# Fitting an antibody to the charged helices of a DUF4332 protein

How does an antibody grip a surface whose side chains are mostly comfortable in water? This site, on a DUF4332 domain-containing protein from the Terrabacteria group, is largely helical and rich in charged and polar residues, with a few hydrophobic ones between them. Burying a polar group strips away its water, so a binder has to offer something in return.

Target sequence: MKRVEARTLRKTGVRTTEKLLKRAGTRSGRRELASATGLPERSILTWVNRADLMRVKGIGEEYSDLLEAAGVETCKELRNRNAQSLLGRMTQINSKKRLVRRLPTEVMVRRWVDHAKELPPAVSH

Starting antibody Fv: VH: QVQLVQSGAEVKKPGASVKVSCKASGYTYTHDGTNWMRQAPGQGLEWMGWIDISDGDTTYADKFQGRVTFTLDTSISTAYMELSRLRSDDTAVYYCARDDPLDPSPFAYWGQGTLVTVSS VL: DVVMTQSPLSLPVTLGQPASISCRSSQSLVVEPTVTLLHWYLQKPGQSPQLLIYLASNRASGVPDRFSGSGSGTDFTLKISRVEAEDVGVYYCMQGKYLPFTFGQGTKLEIK

The predicted pose of the binder on its target:
Amino acid sequence: MKRVEARTLRKTGVRTTEKLLKRAGTRSGRRELASATGLPERSILTWVNRADLMRVKGIGEEYSDLLEAAGVETCKELRNRNAQSLLGRMTQINSKKRLVRRLPTEVMVRRWVDHAKELPPAVSH
Amino acid sequence: QVQLVQSGAEVKKPGASVKVSCKASGYTYTHDGTNWMRQAPGQGLEWMGWIDISDGDTTYADKFQGRVTFTLDTSISTAYMELSRLRSDDTAVYYCARDDPLDPSPFAYWGQGTLVTVSS
Amino acid sequence: DVVMTQSPLSLPVTLGQPASISCRSSQSLVVEPTVTLLHWYLQKPGQSPQLLIYLASNRASGVPDRFSGSGSGTDFTLKISRVEAEDVGVYYCMQGKYLPFTFGQGTKLEIK
């Protein structure tokens, strides 16, 4: 998220990932926020998805970018993945795109999958 | 089901260029990209590189750097491979391949192949 | 580049008998103790390659359970417990850890 985009969101009261998820987790909320800010709805969805993944302990910006590139955009998707297969795909993607300096361990990915199963839904489409 | 359909066989002279198309159908997500391989007659497979269909990012194997170009036309779900300054040892069947979008199986889907013959 | 070496290069087999193909990598393909970026493909006569085994030991969708993969580090094996006529073709291993991705030379399986 660029500094200008972040400042625009803060002016509407969206200062945290939690507030972003509450305001824009639904399609209607995203459309309303896009109207209020002038920001593209597609960009807002991307930031909402990232915020959703970052609810998982141990997932920050780098790992959320790698997960997105590997086809996992939300906790709903993450909770259904096999950790070994997902790590294999993340590794293949990172060899091409170099999104992270250090790949997660399989144990870390397994913990992410399990934690995602415990989280309530936050994004709808 | 995912299908990759390639353009037809081509006959070229040394020094010319060839452009092979790979049209994808039957999938709902476009993460990762299209990989390109080739197989010379009676020989094994060789990875040439790939193009990320989400942003157009390319990676070329060093052997082909400077002679190969991958492009996309996302409006028709088609990837292209163009190989320039052709030599007789570029005679091969060229394949496109993609990973499974749901099950991360590498090169789960392959096009039918495009024979490119380079002869004087 | 990572060199992938297969043996044997030619493998005549009697129907119903087992077959085994070896693949060696010039570098370790392990990212985690349980994640190994080694894959197997079959190219039947006149066809495109098809994925058989991914991550050293996982069968791709639709692949019969008579196919199995094993190995770690640099040494890998593809086994067919009972060869059938439809198994004829050239088998390739491929490493997906280092760019450029590289294939073995192929093992041609034939029914004798």
């Amino acid at each position: 998220m660029k500094r200008v985009e972040a400042r625009t969101l803060r002016k509407t009261g969206v200062r945290t990932t939690e507030k972003l998820l509450k305001r824009a987790g639904t399609r209607s909320g995203r459309r309303e926020l896009a109207s209020a800010t002038g920001l593209p709805e597609r960009s807002i969805l991307t930031w909402v998805n990232r915020a959703d993944l970052m609810r998982v302990k141990g997932i920050g910006e780098e790992y959320s970018d790698l997960l997105e590139a590997a086809g996992v955009e939300t906790c709903k998707e993450l909770r259904n993945r096999n950790a070994q297969s997902l790590l294999g795909r993340m590794t293949q993607i990172n060899s091409k795109k170099r999104l992270v300096r250090r790949l997660p361990t399989e144990v870390m990915v397994r913990r992410w999958v399990d934690h995602a199963k415990e989280l309530p839904p936050a994004v709808s489409h | 089901q995912v299908q990759l359909v390639q353009s037809g066989a081509e006959v070229k002279k040394p020094g010319a260029s060839v452009k092979v198309s790979c049209k994808a159908s039957g999938y709902t997500y476009t993460h990762d990209g299209t990989n390109w391989m080739r197989q010379a007659p009676g020989q094994g497979l060789e990875w040439m590189g790939w193009i990320d269909i989400s942003d157009g990012d390319t990676t070329y194997a060093d052997k082909f750097q400077g002679r190969v170009t991958f492009t996309l036309d996302t409006s028709i779900s088609t990837a292209y491979m163009e190989l320039s300054r052709l030599r007789s040892d570029d005679t091969a069947v060229y394949y496109c391949a993609r990973d499974d979008p749901l099950d991360p199986s590498p090169f789960a889907y392959w096009g039918q192949g495009t024979l490119v013959t380079v002869s004087s | 580049d990572v060199v992938m070496t297969q043996s044997p290069l030619s493998l005549p087999v009697t129907l119903g008998q087992p077959a085994s193909i070896s693949c060696r990598s010039s570098q370790s393909l392990v990212v985690e103790p349980t994640v190994t970026l080694l894959h197997w493909y079959l190219q039947k006569p006149g066809q495109s390659p098809q994925l058989l085994i991914y991550l050293a030991s996982n069968r791709a969708s639709g692949v019969p359970d008579r196919f199995s993969g094993s190995g770690s580090g640099t040494d890998f094996t593809l086994k067919i417990s009972r060869v059938e006529a439809e198994d004829v073709g050239v088998y390739y291993c491929m490493q997906g850890k280092y760019l450029p991705f590289t294939f073995g030379q192929g093992t041609k399986l034939e029914i004798k």

Residues are numbered sequentially along each chain, not by an antibody scheme. Every structure and outcome here reflects a computed view of the interface, not a lab measurement. Each step makes one swap in the reference, meaning the best design so far.

## 1. Heavy-chain D99→L

Does the heavy-chain D99→L variant lose affinity for the target?

Result: Yes, predicted affinity drops. In the reference, this CDR-H3 aspartate forms a salt bridge with target R89 and a hydrogen bond with target Q92. Leucine is similar in shape but can make neither, and the variant cannot be placed on the target with confidence. The aspartate stays.

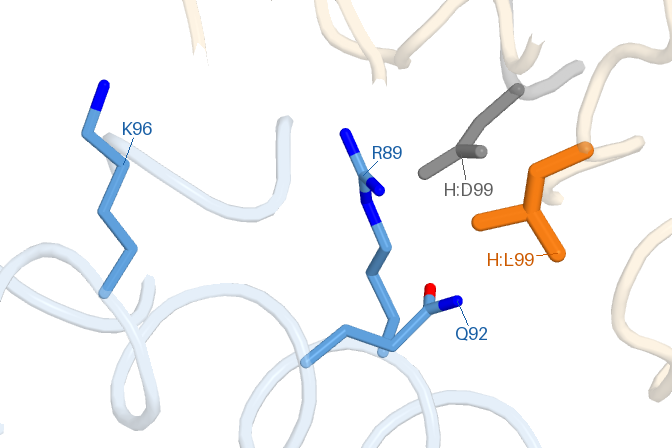
Heavy-chain D99→L beside target R89, Q92 and K96, with the old side chain gray, the new one orange and target residues blue. Throughout, dashed lines are the polar contacts of just the one model drawn; the description keeps to bonds found in a majority of the models.

## 2. Light-chain E32→T

Does light-chain E32→T undermine what the reference already does well?

Result: No, it is predicted to keep pace. The CDR-L1 glutamate rests against target L87 and T105. Threonine keeps L87 and trades T105 for a hydrogen bond to target E106, while heavy-chain D99 loses its bond to target Q92. These changes may roughly cancel, and the swap is not kept.

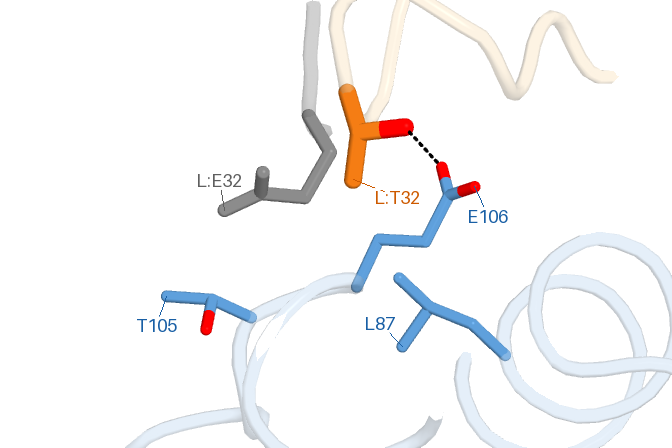
Light-chain E32→T with target L87, T105 and E106.

## 3. Heavy-chain H31→F

How would binding shift if the antibody took on heavy-chain H31→F?

Result: Predicted binding hardly shifts. The CDR-H1 histidine hydrogen-bonds to the backbone of target E68 and touches target G71 and E73. Phenylalanine cannot form that bond and lies against target A70 and G71 instead. Either ring seems acceptable here, and the reference is unchanged.

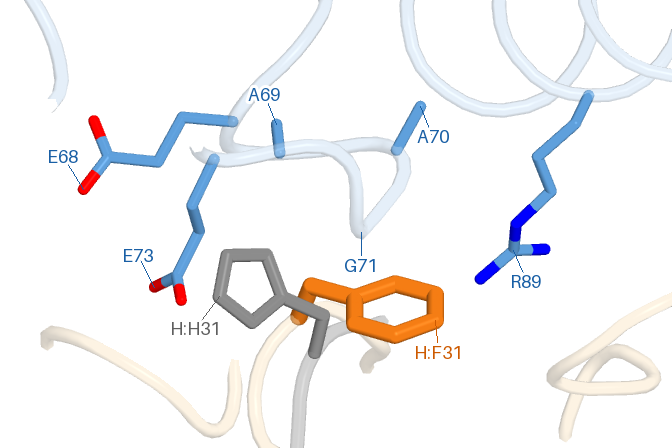
Heavy-chain H31→F near target E68, A70, G71 and E73.

## 4. Light-chain T34→V

What is the effect of light-chain T34→V on binding?

Result: Neutral, with modelled binding about the same. The CDR-L1 threonine hydrogen-bonds to target E106 and, through its backbone, to target Q84. Valine has a methyl in place of the hydroxyl and makes no lasting target contact, which suggests those bonds add little net benefit. Threonine remains.

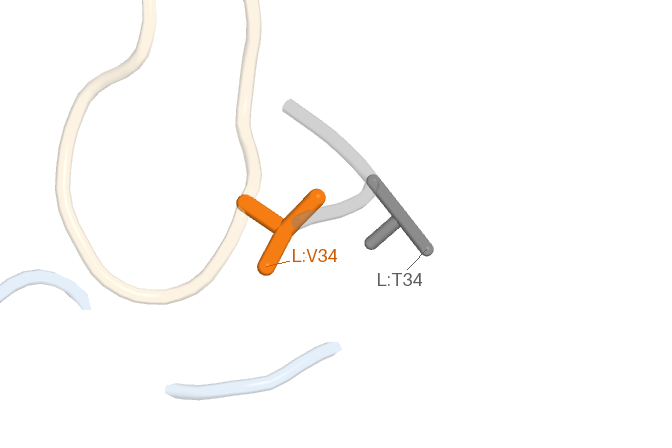
Light-chain T34→V, with the old binder laid onto the new pose and no target residue close enough to draw.

## 5. Heavy-chain D99→Q

Is the heavy-chain D99→Q variant an improvement over the reference?

Result: No, it is predicted to bind less well. Glutamine can still form hydrogen bonds, as aspartate does with target Q92, but has no charge to pair with target R89. No reliable binding pose emerges, and the swap is dropped. Since leucine also falls short, the negative charge probably matters more than polarity alone.

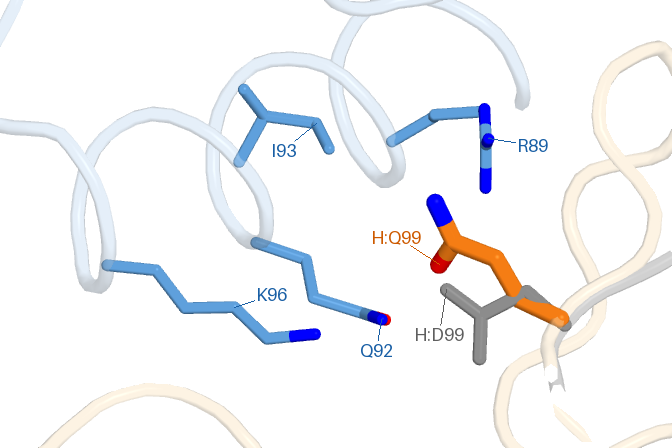
Heavy-chain D99→Q, laid onto the earlier design's pose, with target R89, Q92, I93 and K96.

## 6. Heavy-chain W50→D

Does heavy-chain W50→D cost the antibody affinity?

Result: Yes, computed affinity falls. The CDR-H2 tryptophan lies against target K96 and K97, whereas the aspartate variant has no dependable pose. An acid beside two lysines sounds attractive, but lysine carries its charge on a long hydrocarbon stem, and a broad ring probably suits those stems better. Tryptophan stays.

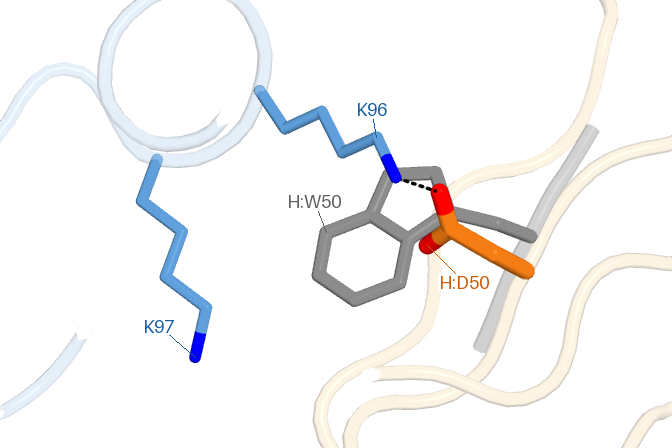
Heavy-chain W50→D with target K96 and K97.

## 7. Heavy-chain P104→S

Does heavy-chain P104→S undermine the reference's hold on the target?

Result: No, it builds on it, with a large predicted gain. Serine sits against target S85 and R89, just as the CDR-H3 proline does, so the differences lie elsewhere. Heavy-chain D57 gains a salt bridge to target K97, light-chain H39 a hydrogen bond to target Q92, and light-chain L55 a contact with target Q84. Heavy-chain D99 gives up its own bond to Q92.

Replacing a rigid ring with a small polar side chain may let the loop, and the interface around it, settle differently. This variant becomes the reference.

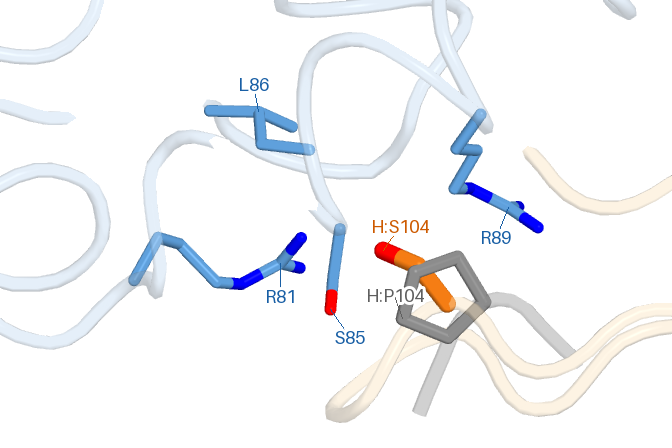
Heavy-chain P104→S with target R81, S85, L86 and R89.

## 8. Light-chain L37→D

How would binding change with light-chain L37→D?

Result: It is expected to weaken sharply. The CDR-L1 leucine covers target G88, T91 and Q92, where glycine's lack of a side chain leaves room on the helix face. With aspartate, the antibody's placement becomes uncertain. The likely cost is burying a charge on an uncharged patch, and leucine is retained.

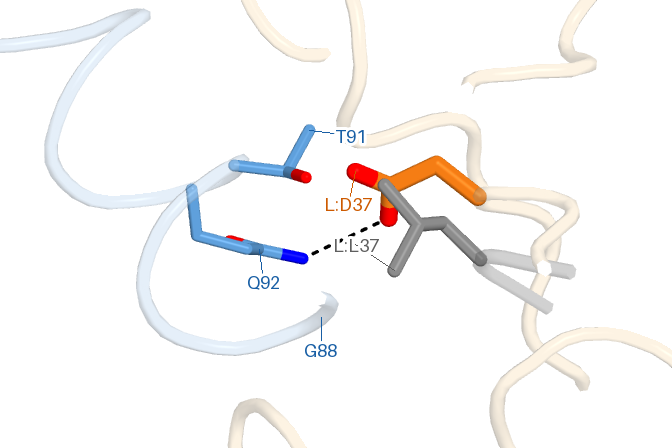
Light-chain L37→D with target G88, T91 and Q92.

## 9. Light-chain E32→N

What effect does light-chain E32→N have on binding?

Result: Unfavourable, and predicted binding suffers badly. In the current reference, glutamate touches target L87, T105 and E106 and hydrogen-bonds to the E106 backbone. Asparagine keeps only T105 and bonds to the backbone of target P104. Light-chain H39 also loses its bond to target Q92, although heavy-chain H31 gains contact with target G71 and heavy-chain S104 bonds to target R81.

The threonine tolerated in the starting design reaches both L87 and E106, so losing those two may be what hurts. Glutamate stays.

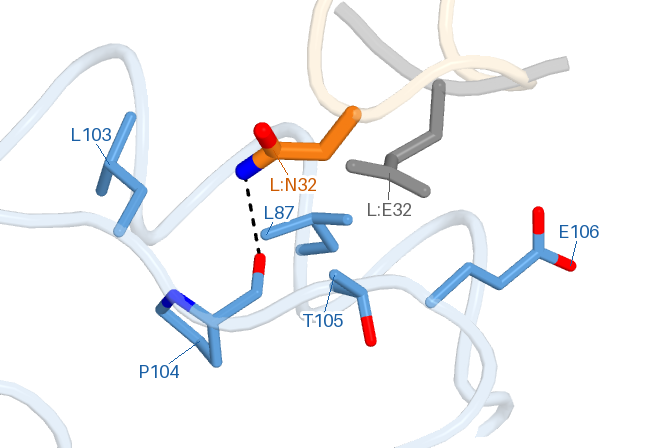
Light-chain E32→N with target L87, P104, T105 and E106.

## 10. Heavy-chain W50→Q

Does heavy-chain W50→Q improve on the reference?

Result: No, it is a large predicted setback. Tryptophan now spans target I93, K96 and K97, while the glutamine variant finds no convincing pose. With both a charged and a neutral polar replacement faring worse, the wide aromatic surface looks like the useful feature. The swap is discarded.

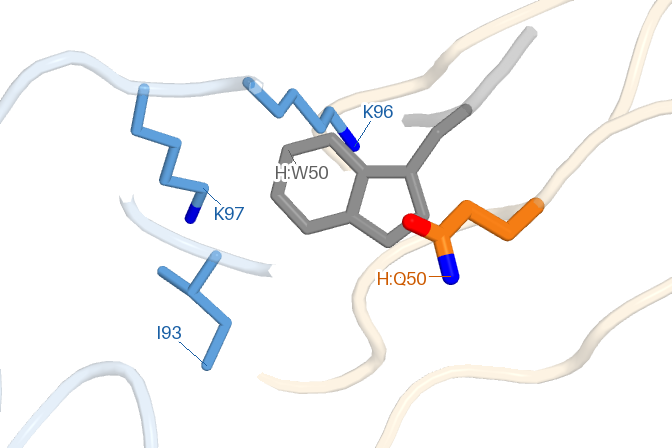
Heavy-chain W50→Q with target I93, K96 and K97.

## 11. Light-chain T34→S

Does the light-chain T34→S variant lose affinity?

Result: Yes, modelled affinity is lower. Serine keeps threonine's hydrogen bonds to target Q84 and E106, so the contacts do not explain the loss. Valine's earlier tolerance hints that a branched shape counts for more than the hydroxyl, though that comparison uses a different reference. Threonine is kept.

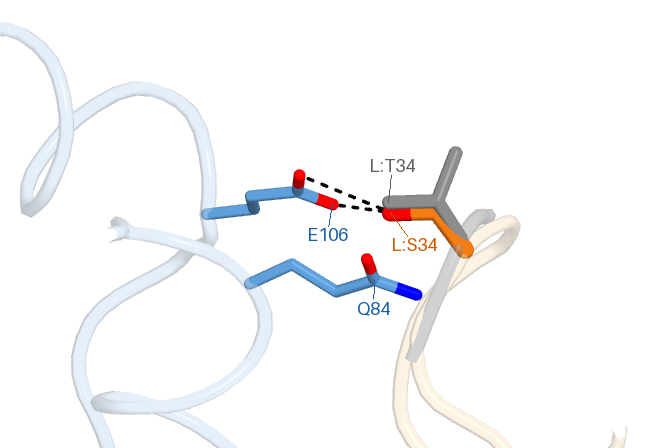
Light-chain T34→S with target Q84 and E106.

## 12. Heavy-chain D99→F

Does heavy-chain D99→F undermine what the reference does well?

Result: Yes, it severely undermines predicted binding. Phenylalanine lies against target R89 and Q92 but forfeits the salt bridge to R89. Elsewhere, heavy-chain W50 loses target K97, light-chain H39 loses target Q92 and light-chain L99 loses target S95.

New hydrogen bonds, from the heavy-chain T58 backbone to target K96 and from heavy-chain S104 to target R81, apparently cannot compensate. Like leucine and glutamine, this uncharged replacement points to a need for the acid, which stays.

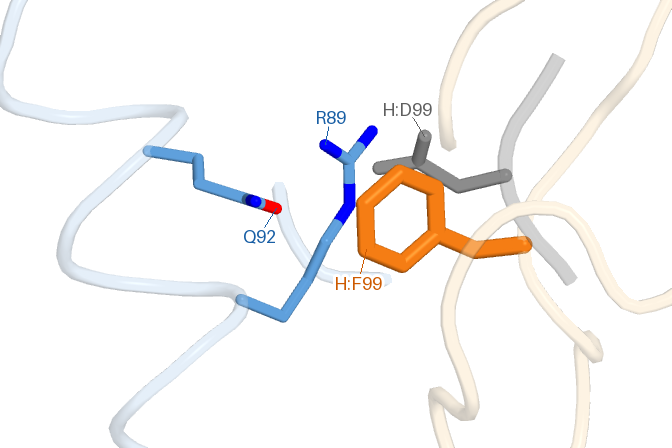
Heavy-chain D99→F with target R89 and Q92.

## 13. Light-chain F101→W

How would binding shift if the antibody took on light-chain F101→W?

Result: It is predicted to strengthen. The CDR-L3 phenylalanine touches target Q92 and K96. Tryptophan keeps both and also reaches target S95, so its larger ring probably covers this stretch of helix more fully. The swap joins the reference.

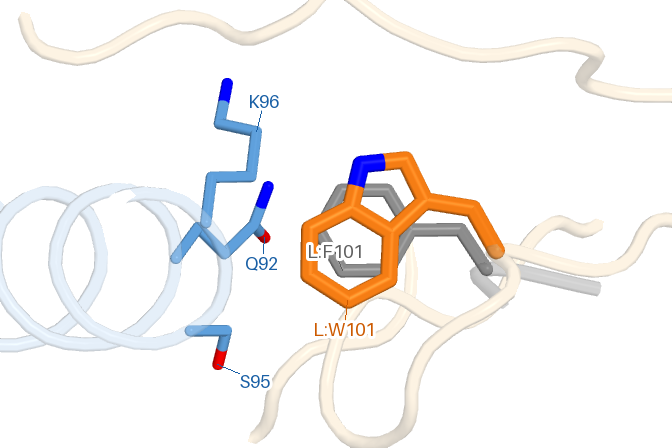
Light-chain F101→W with target Q92, S95 and K96.

## 14. Heavy-chain D103→R

What is the effect of heavy-chain D103→R on binding?

Result: Favourable, as computed binding improves. Both aspartate and arginine only graze target S85 from this CDR-H3 position, so direct contacts do not account for the gain. The charge reversal might act indirectly, through the loop's shape. Arginine is carried forward in the new reference.

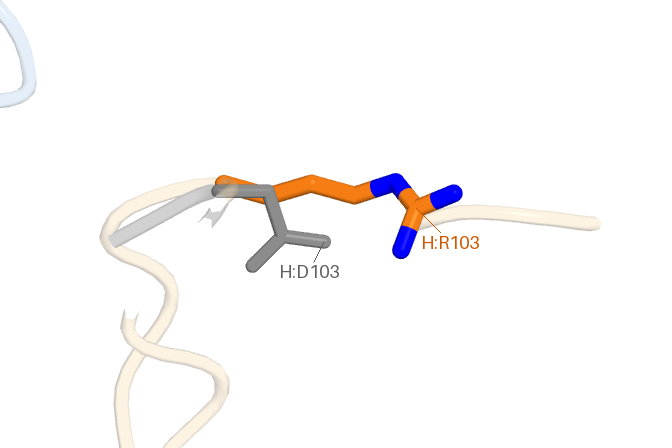
Heavy-chain D103→R, with no target residue near enough to draw.

## 15. Light-chain L99→F

Is the light-chain L99→F variant an improvement over the reference?

Result: No, predicted binding is far worse. The CDR-L3 leucine sits against target S95 and K96, which phenylalanine merely brushes. Light-chain W101 trades its packing against S95 for a hydrogen bond, and heavy-chain D32 and D52 lose their packing against target R89 and K97, respectively. A bulkier, stiffer side chain here may disturb the wider fit. Leucine stays.

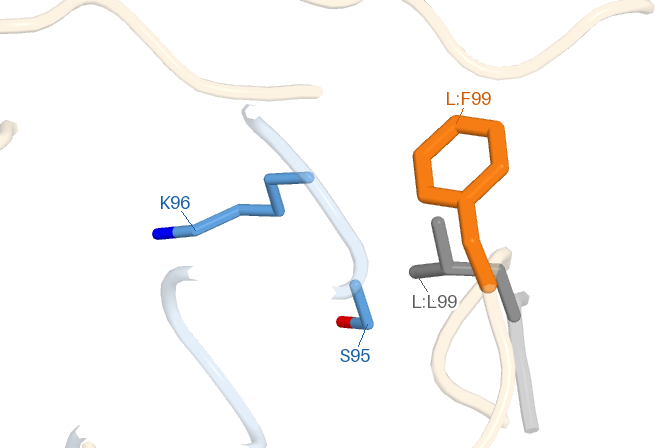
Light-chain L99→F with target S95 and K96.

## 16. Heavy-chain S104→A

Does the heavy-chain S104→A variant lose affinity for the target?

Result: Yes, predicted affinity falls steeply. Alanine still touches target S85 and R89, but lacks the hydroxyl that, in the current reference, hydrogen-bonds to target R81. The backbone bond from heavy-chain L102 to R81 disappears too. Serine's value therefore seems to go beyond being small or replacing proline, and it is retained.

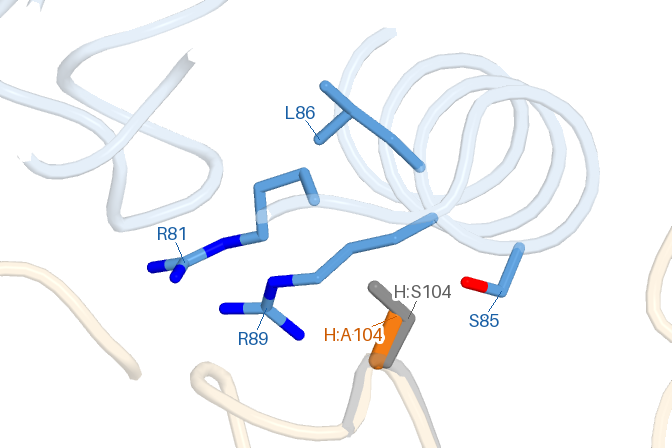
Heavy-chain S104→A with target R81, S85, L86 and R89.

## 17. Heavy-chain N35→T

Does heavy-chain N35→T undermine the reference?

Result: No, modelled binding is on par. The CDR-H1 asparagine only skims target K96, and threonine has no consistent target contact. Light-chain W101 loses its packing against target S95, with little apparent cost. The swap is not adopted.

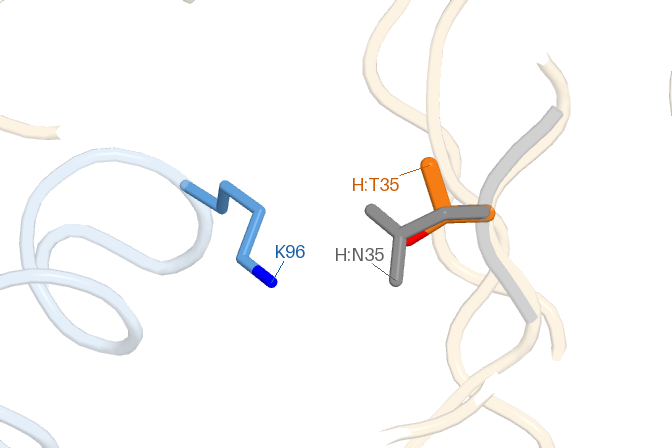
Heavy-chain N35→T with target K96.

## What this target wants from a binder

The best design overall is the step 14 variant, which combines heavy-chain P104→S and D103→R with light-chain F101→W. It is predicted to bind far better than the start, and its interface is modelled with confidence.

Final sequence: VH: QVQLVQSGAEVKKPGASVKVSCKASGYTYTHDGTNWMRQAPGQGLEWMGWIDISDGDTTYADKFQGRVTFTLDTSISTAYMELSRLRSDDTAVYYCARDDPLRSSPFAYWGQGTLVTVSS VL: DVVMTQSPLSLPVTLGQPASISCRSSQSLVVEPTVTLLHWYLQKPGQSPQLLIYLASNRASGVPDRFSGSGSGTDFTLKISRVEAEDVGVYYCMQGKYLPWTFGQGTKLEIK

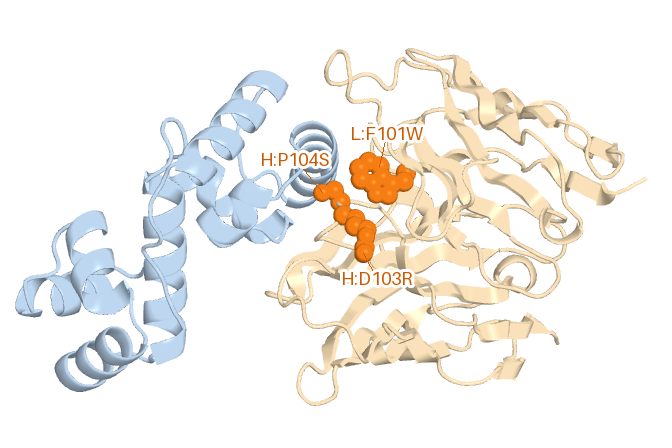
The whole final complex, with the target pale blue, the binder pale orange and side chains that differ from the start as orange spheres.

The predictions favour acids facing the target's positive charges. Heavy-chain D32 and D99 pair with target R89, and heavy-chain D52, D55 and D57 with target K97. Of these, only D99 is varied, and every replacement lowers predicted binding. Target R81 takes hydrogen bonds from heavy-chain S104 and the backbones of heavy-chain P101 and L102. Arginine is preferred to aspartate at heavy-chain 103, for reasons the contacts leave open.

They also favour well-sized hydrophobic side chains along the helix: heavy-chain W50 against target K96 and K97, light-chain L37 over target G88, T91 and Q92, and light-chain L99 and W101 around target S95 and K96. Light-chain 32 seems to need a side chain that reaches target L87 and E106, and light-chain 34 a branched one. Heavy-chain 31 and 35 each tolerate the one swap tried.

The changes to avoid, by these predictions, are removing the charge at heavy-chain 99 or the hydroxyl at heavy-chain 104, putting smaller polar residues at heavy-chain 50, and placing an acid at light-chain 37. Asparagine at light-chain 32, serine at light-chain 34 and phenylalanine at light-chain 99 are disfavoured too, modest as those swaps look.